The target is the DRBM domain of ribonuclease 3 from Leptospira borgpetersenii serovar Hardjo-bovis.

Target sequence: DYKTQLQEYSQKHFKTLPVYRMKGESGPDHSKMFQVSVRIRDQWEASGYGASKKIAEQNAAKELYIRIRR

Starting nanobody, numbered sequentially along the chain: QVQLVESGGGLVQAGGSLTLSCVASGRTFDIAAMGWFRQAPGKEREFVAAIILVNGYTNYADSVKGRFTISRDDAKNTVYLQMNSLKPEETAVYYCAAILDLGRRTDPSKVDYWGQGTQVTVSS

Folding the sequences together gives this model.
């Protein structure tokens, strides 16, 4: 998955682990949207969104992995 | 970096309508919400309306509910504020705001980017 791929890339190329942070939530209780950010070395950062914190984390990892590979 | 450019302000008679636009440019992918604040002379900047870009959820200050509508276009880089039944006390500079964190979208101290503002003057 993208969290694992990002972790392996970050350790290999930056010698550090990605850091995930909850950035907020919004919407009604039955339809919550969560925002999570992921950051590497204070230089690379992206957000992901999802119906759960776990989904938002995977989407954040995906977005950052795509961004740093460009 | 994100740049916000407002337009659509001007002079309107009480009871009239006005539509404000805000175009975002730059690194807009990271924006979680966009919205509008306003500041009348001698007063604090106050929340008017916001929209969450990923799902379209909106919220409004109580004073404008039912009269103002925030919306966005298909490209998600422009938001609009439709203001109907305008009152003289709504005379203010209206600022577009972009917020990166969902948690505090109505707090002006948590706004990440501001536009330069557009004047709305409502005459009696």
């Amino acid at each position: 998955d993208y969290k694992t791929q990002l972790q392996e890339y970050s350790q290999k190329h930056f010698k550090t682990l990605p850091v995930y942070r909850m950035k907020g939530e919004s919407g009604p209780d039955h339809s919550k949207m969560f925002q999570v950010s992921v950051r590497i070395r204070d230089q690379w950062e992206a957000s992901g969104y999802g119906a759960s914190k776990k989904i938002a984390e995977q989407n954040a990892a995906k977005e950052l992995y795509i961004r740093i590979r460009r | 970096q994100v740049q916000l450019v407002e337009s659509g302000g001007g002079l309107v008679q009480a009871g009239g309508s006005l539509t404000l636009s805000c175009v975002a440019s730059g690194r807009t992918f990271d924006i979680a919400a966009m919205g509008w604040f306003r500041q009348a002379p001698g007063k604090e900047r106050e929340f008017v309306a916001a929209i969450i870009l990923v799902n379209g959820y909106t919220n409004y200050a109580d004073s404008v509910k039912g009269r103002f509508t925030i919306s966005r276009d298909d490209a998600k880089n422009t938001v609009y504020l439709q203001m109907n039944s305008l009152k003289p006390e709504e005379t203010a500079v209206y600022y577009c705001a972009a917020i990166l964190d969902l948690g505090r979208r109505t707090d002006p101290s948590k706004v990440d980017y501001w536009g330069q503002g557009t004047q709305v003057t409502v005459s009696s």

All structures and outcomes described here are computed, and none has been measured experimentally.

The first mutant combines F29E in the binder's CDR1 with L100R in CDR3, and predicted affinity increases. The starting design has no reliably modelled binding position, but this one does. R100 forms a salt bridge with target E45 and a backbone hydrogen bond to target Q35, while E29 grazes target R67. Both new charges complement their neighbours, which may explain the gain, though their shares cannot be separated. This mutant becomes the parent.

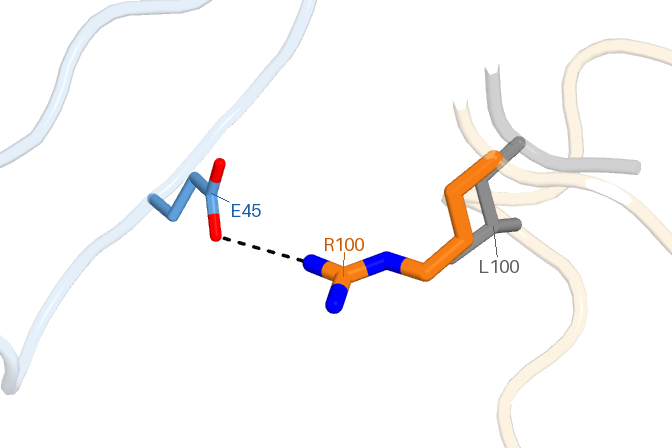
L100R beside target E45, with the old side chain in gray, the new one in orange and the target in blue. These views use one predicted model apiece and draw its polar contacts as dashes; some don't hold up in repeat predictions, and the text doesn't count them.

With A32P in CDR1 and N55I in CDR2, predicted affinity falls sharply. In the parent, A32 brushes target Q35 and Y49, and N55 hydrogen-bonds to target S26. The mutant cannot be placed with confidence. Isoleucine lacks asparagine's polar amide and proline restricts the backbone, so either could be responsible.

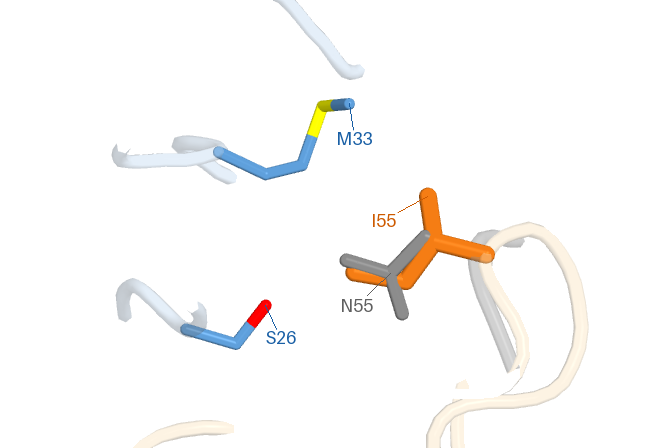
N55I near target S26 and M33, with the mutant laid onto the parent's pose.

The single CDR3 substitution L102I gives higher predicted affinity. Like leucine, isoleucine rests against target G24, E25 and Q35 and keeps a backbone hydrogen bond to Q35, but it gives up a main-chain bond with target K23. The contacts alone do not explain the gain. Isoleucine branches closer to the backbone and may favor an extended loop shape that suits these target strands. I102 joins E29 and R100 in the parent.

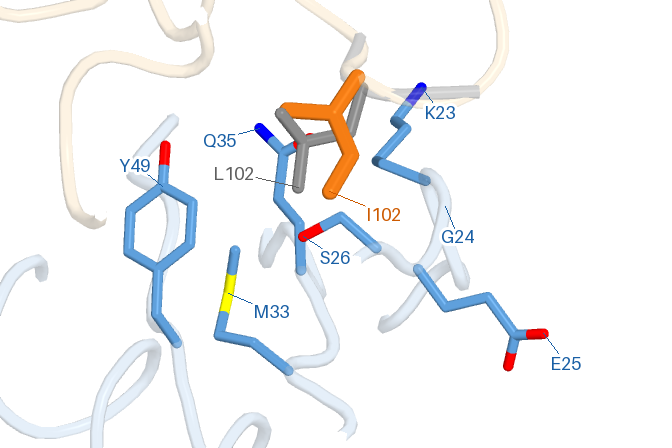
L102I among target K23, G24, E25, M33 and Q35.

Pairing E29F with the reversion I102L lowers predicted affinity greatly. F29 lies more fully against target R67 than glutamate does, and L102 regains the bond with target K23 while trading contact with target E25 for M33. The previous parent also has leucine and trails by less, which suggests that an acid suits position 29 better than an aromatic ring.

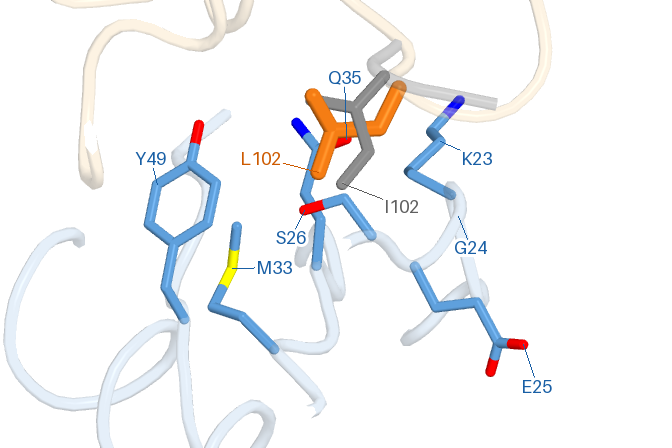
I102L with target K23, G24, E25, M33 and Q35.

For E29Q with I102W, predicted affinity is much lower, and the model finds no dependable binding arrangement. Glutamine removes the negative charge near target R67, while tryptophan may be too bulky for the place I102 occupies against target G24, E25 and Q35.

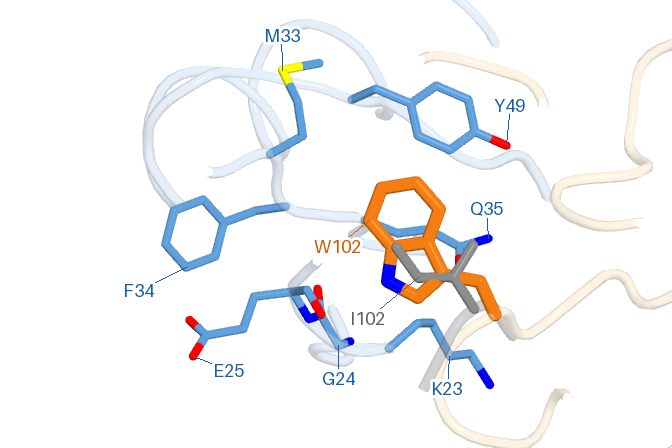
I102W near target G24, E25, M33, F34 and Q35.

Predicted affinity decreases with G103S alone, in CDR3. The parent's glycine makes a main-chain hydrogen bond with target K23. Serine still bonds to the K23 backbone, but the pairing between the two main chains is gone, as is the bond from binder N55 to target S26. In this parent, adding a side chain seems to shift how the loop sits.

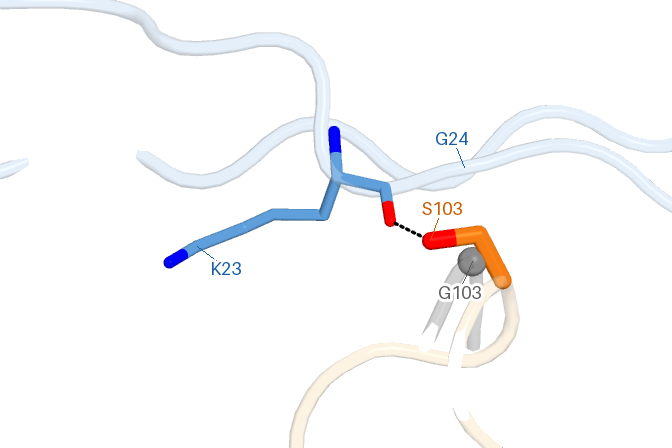
G103S beside target K23 and G24.

Two CDR2 substitutions, V54L and N55I, together bring a large decrease in predicted affinity. The parent's V54 nestles against target M33 and Y49, and N55 bonds to target S26, but the mutant's position is too uncertain to assign contacts. N55I has now appeared in two such mutants, which makes it a suspect, although it is not tested alone.

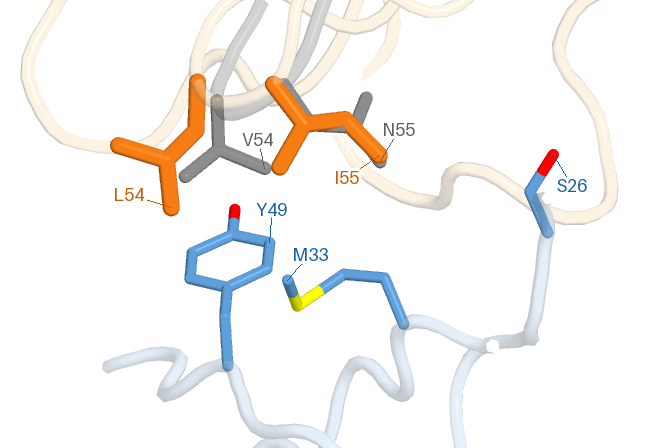
V54L and N55I near target S26, M33 and Y49.

The next mutant carries E29F, I102F and, further along CDR3, R105T, and its predicted affinity is far lower. F29 leans on target R67, and F102 spreads beyond isoleucine's footprint onto target S26, M33, F34 and Y49. Meanwhile T105 loses arginine's light touch on target E25 and S26, and binder G103 loses its main-chain bond with target K23. A broader contact surface need not be a better one, perhaps because a large ring can displace the backbone next to it.

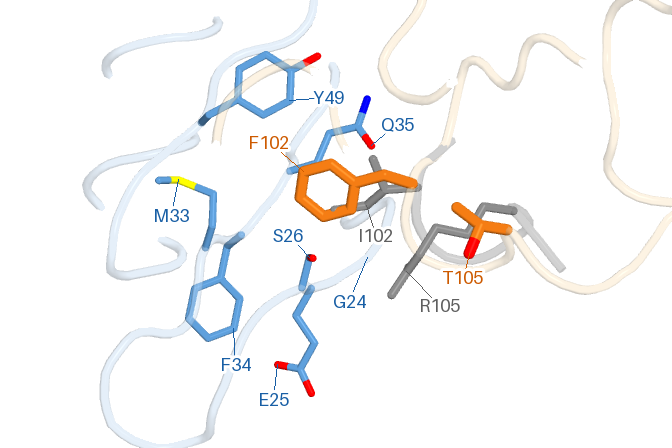
I102F and R105T with target E25, S26, M33, F34 and Y49.

When R100E and D101G are made together in CDR3, predicted affinity drops steeply. The parent has salt bridges from R100 to target E45 and from D101 to target K23. The substitutions remove the charge pairing at both sites and would put an acid next to E45, a likely source of repulsion. No convincing complex emerges.

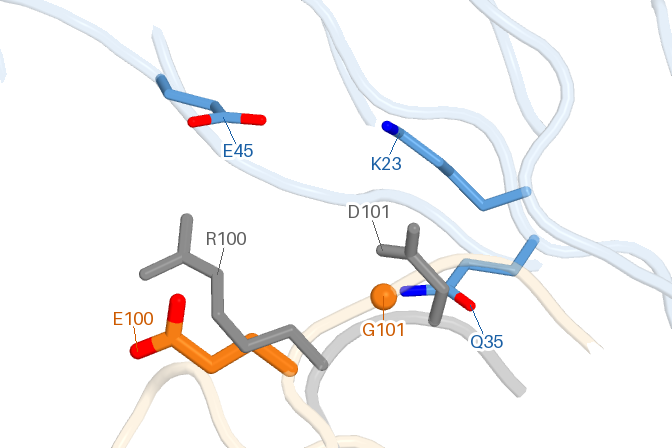
R100E and D101G near target K23, Q35 and E45, with the mutant laid onto the parent's pose.

Combining I52L and N55F in CDR2 with R100K gives lower predicted affinity. L52, where isoleucine only skims the target, now sits against target M33. So does F55, which has no bond to target S26, while binder V54 loses its M33 contact. Binder A32 settles on target Y49, and binder Y57 gains hydrogen bonds to target S31. K100 keeps the backbone bond to target Q35 but not the bridge to E45. That loss may outweigh the gains, and it suggests that arginine's reach matters as well as its charge.

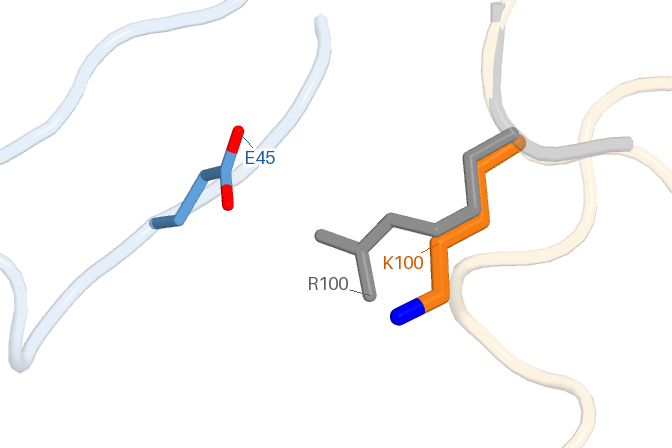
R100K beside target E45.

Predicted affinity is far lower for E29Y, D101N and I102E together, and the binding geometry becomes uncertain. The acids near target R67 and K23 are both neutralized. In addition, a charged group replaces the hydrophobic I102 close to the target's own acidic E25. Any of these could contribute.

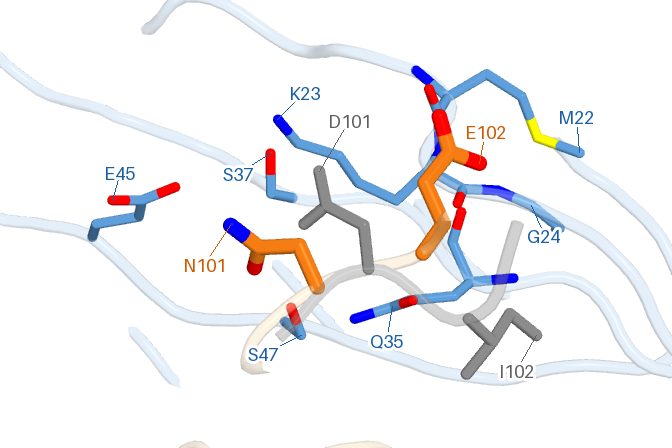
I102E and D101N near target K23, G24, Q35 and E45, with the mutant laid onto the parent's pose.

R105Y on its own causes a large decrease in predicted affinity. Arginine makes only glancing contact with target E25 and S26, and tyrosine only with S26, so the explanation probably lies elsewhere. Binder A32 gains contact with target Y49, and binder I102 with target S26 and M33, but the hydrogen bonds from binder N55 to S26 and from binder G103 to target K23 disappear. A peripheral residue can apparently change how the loops are seated.

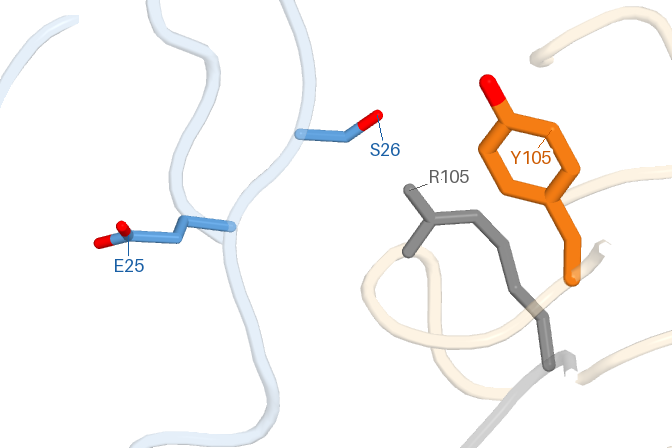
R105Y beside target E25 and S26.

With D30N in CDR1 and I102Y, predicted affinity decreases greatly, and the model cannot settle on a complex. The parent's D30 forms a salt bridge with target R67, which neutral asparagine cannot reproduce. Tyrosine also brings a large ring to isoleucine's place against target G24, E25 and Q35, so there are two plausible causes.

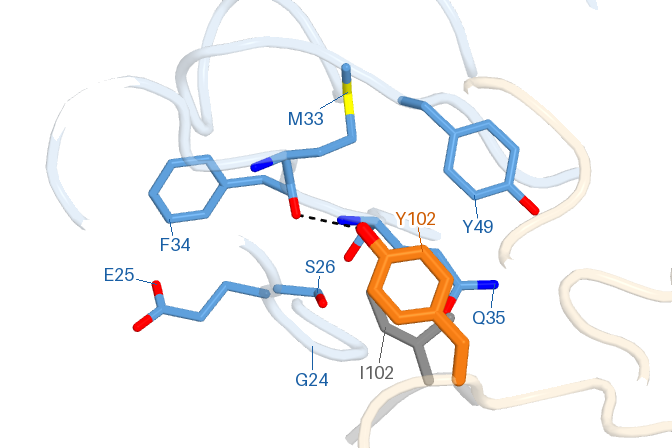
I102Y among target G24, E25, M33, Q35 and Y49.

The combination of V54I, Y57S and R105V has lower predicted affinity. I54 keeps valine's contacts with target M33 and Y49. However, S57 in CDR2 gives up tyrosine's hold on target S26, G27 and P28, and V105 makes no lasting contact. Elsewhere, binder A32 and I102 gain contacts while binder N55 and G103 lose their hydrogen bonds, just as with R105Y. The shared pattern hints that replacing R105 drives this rearrangement.

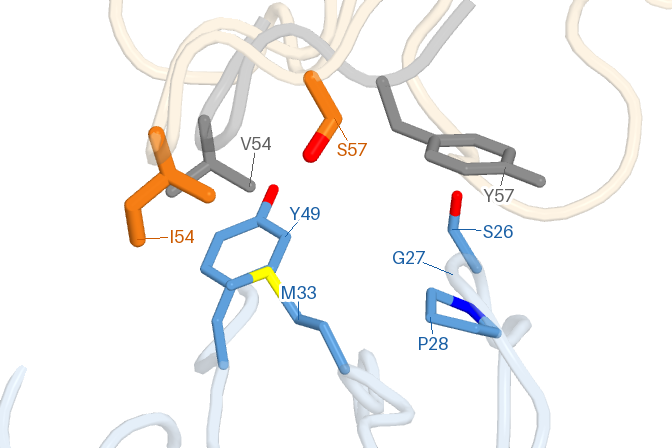
V54I and Y57S with target S26, G27, P28, M33 and Y49.

N55V, D101T and I102F together leave predicted affinity much lower. The new side chains cannot reproduce the hydrogen bond from N55 to target S26 or the salt bridge from D101 to target K23, and position 102 is again aromatic. With no trustworthy placement for the mutant, these effects cannot be told apart.

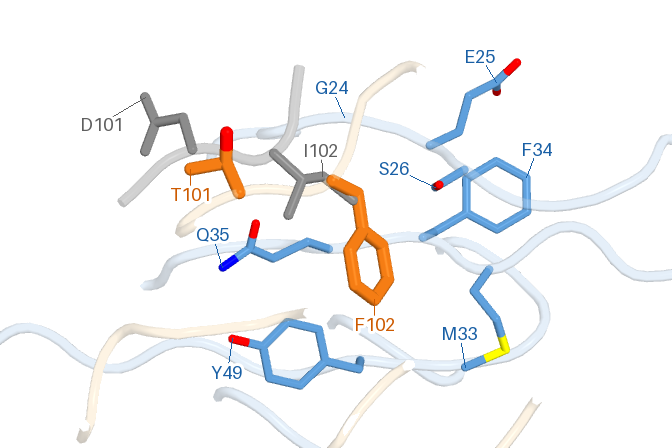
I102F and D101T with target G24, E25, M33, Q35 and Y49.

A mutant bearing D30W, I102N and G103N shows a steep decrease in predicted affinity, and its position on the target is unresolved. Tryptophan removes the charge that pairs with target R67. The asparagines make position 102 polar and add bulk where glycine approaches the backbone of target K23, so both CDR1 and CDR3 may be disturbed.

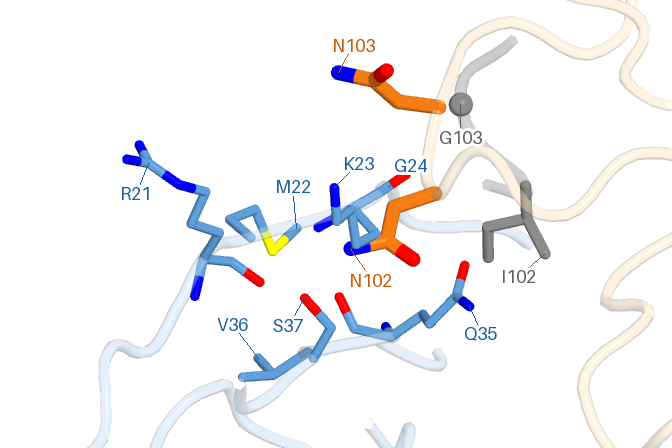
I102N and G103N near target K23, G24 and Q35, with the mutant laid onto the parent's pose.

Y57S by itself leaves predicted affinity essentially unchanged. Tyrosine lies along target S26, G27 and P28, whereas serine just reaches S26. Binder N55 loses its bond to S26, and binder I52 moves against target M33. The ring and that bond therefore appear dispensable, and the earlier decrease with V54I, Y57S and R105V more likely involves the other two substitutions. The parent keeps Y57.

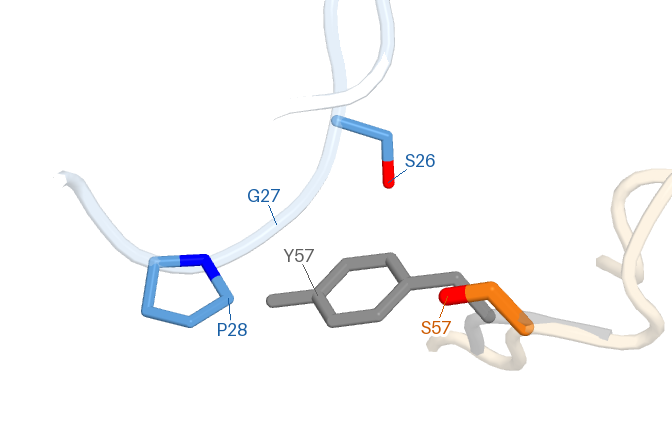
Y57S beside target S26, G27 and P28.

Introducing D30E, I52E and I102F lowers predicted affinity by a wide margin. E30 keeps aspartate's charge but loses the bridge to target R67, and binder R27 now lies near that like-charged residue. E52 gains a hydrogen bond to target S26. F102 again spreads onto target S26, M33 and Y49, and binder G103 again loses its bond with target K23. The new contacts seem not to repay the lost ones.

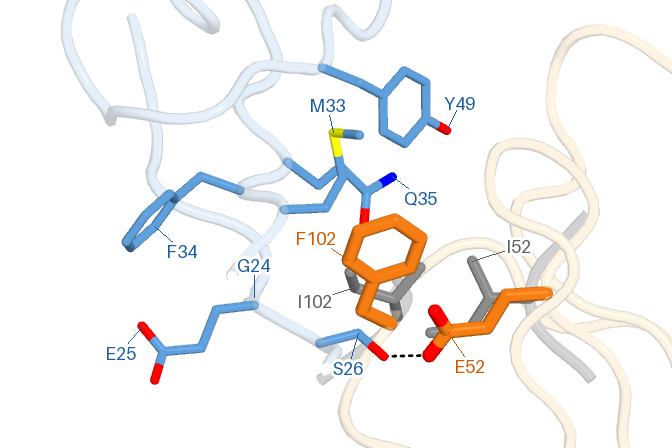
I102F and I52E among target E25, S26, M33, Q35 and Y49.

With D101S, G103S and R105V together in CDR3, predicted affinity increases. S101 exchanges the salt bridge with target K23 for a hydrogen bond to its backbone, and S103 bonds to the backbone of target E25 instead of K23. V105 gives up arginine's faint contacts, while binder I102 extends onto target S26 and M33. There are apparent costs: binder R100 lies near the positive K23, binder N55 loses its bond to S26, and binder Y57 leaves target G27.

G103S is unfavorable alone, and R105V appears earlier in a mutant with lower predicted affinity, so their effects seem to depend on their neighbours. The two small hydroxyl side chains may together let the loop follow the target strand, but no single substitution can be credited. All three are kept.

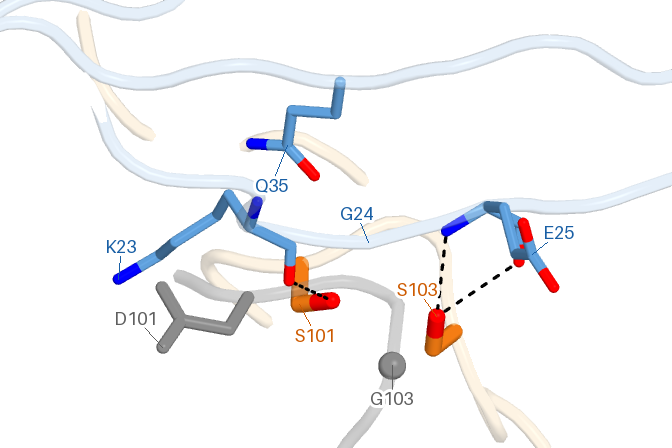
D101S and G103S with target K23, G24, E25 and Q35.

This mutant is the best design overall. It carries F29E, L100R, D101S, L102I, G103S and R105V, and has a confidently modelled interface and far higher predicted affinity than the starting nanobody.

Final sequence: QVQLVESGGGLVQAGGSLTLSCVASGRTEDIAAMGWFRQAPGKEREFVAAIILVNGYTNYADSVKGRFTISRDDAKNTVYLQMNSLKPEETAVYYCAAIRSISRVTDPSKVDYWGQGTQVTVSS

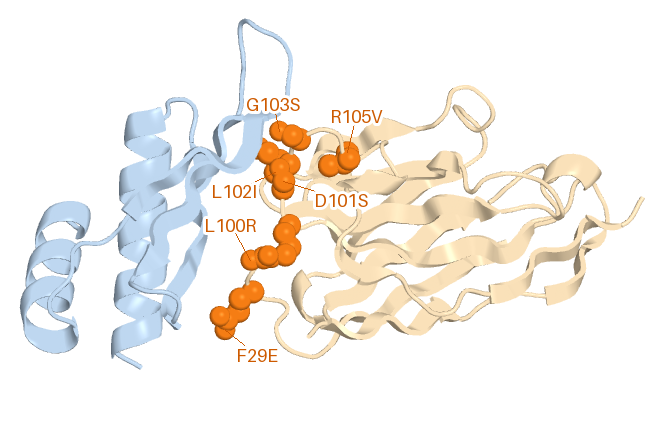
The whole final complex, with the target in pale blue, the binder in pale orange and the side chains that differ from the start as orange spheres.

The predictions favor a binder whose CDR3 lies against the target's strands. Position 100 is best served by arginine, which bridges to target E45 while its backbone bonds to target Q35. Position 102 favors isoleucine, which also bonds to Q35 through its backbone and covers target G24, E25, S26, M33, Q35 and Y49. Serines at 101 and 103 bond to the backbone of target K23 and E25, and are favored as a set with V105. In CDR1, the acids E29 and D30 meet the helical target residue R67, with aspartate making the salt bridge. In CDR2, V54 rests on target Y49 and N55 on target M33, while position 57 tolerates a much smaller residue.

The predictions disfavor tyrosine at 105, leucine in place of isoleucine at 102, and G103S made alone. They also argue against aromatic or polar residues at 102, removing the acid at 29, and replacing D30, N55 or R100, although those warnings come from mutants with several substitutions. Extra hydrophobic contact is not enough to raise predicted affinity, and it appears most useful when the charge pairings with target E45 and R67 and the hydrogen bonds to the target's backbone are also in place.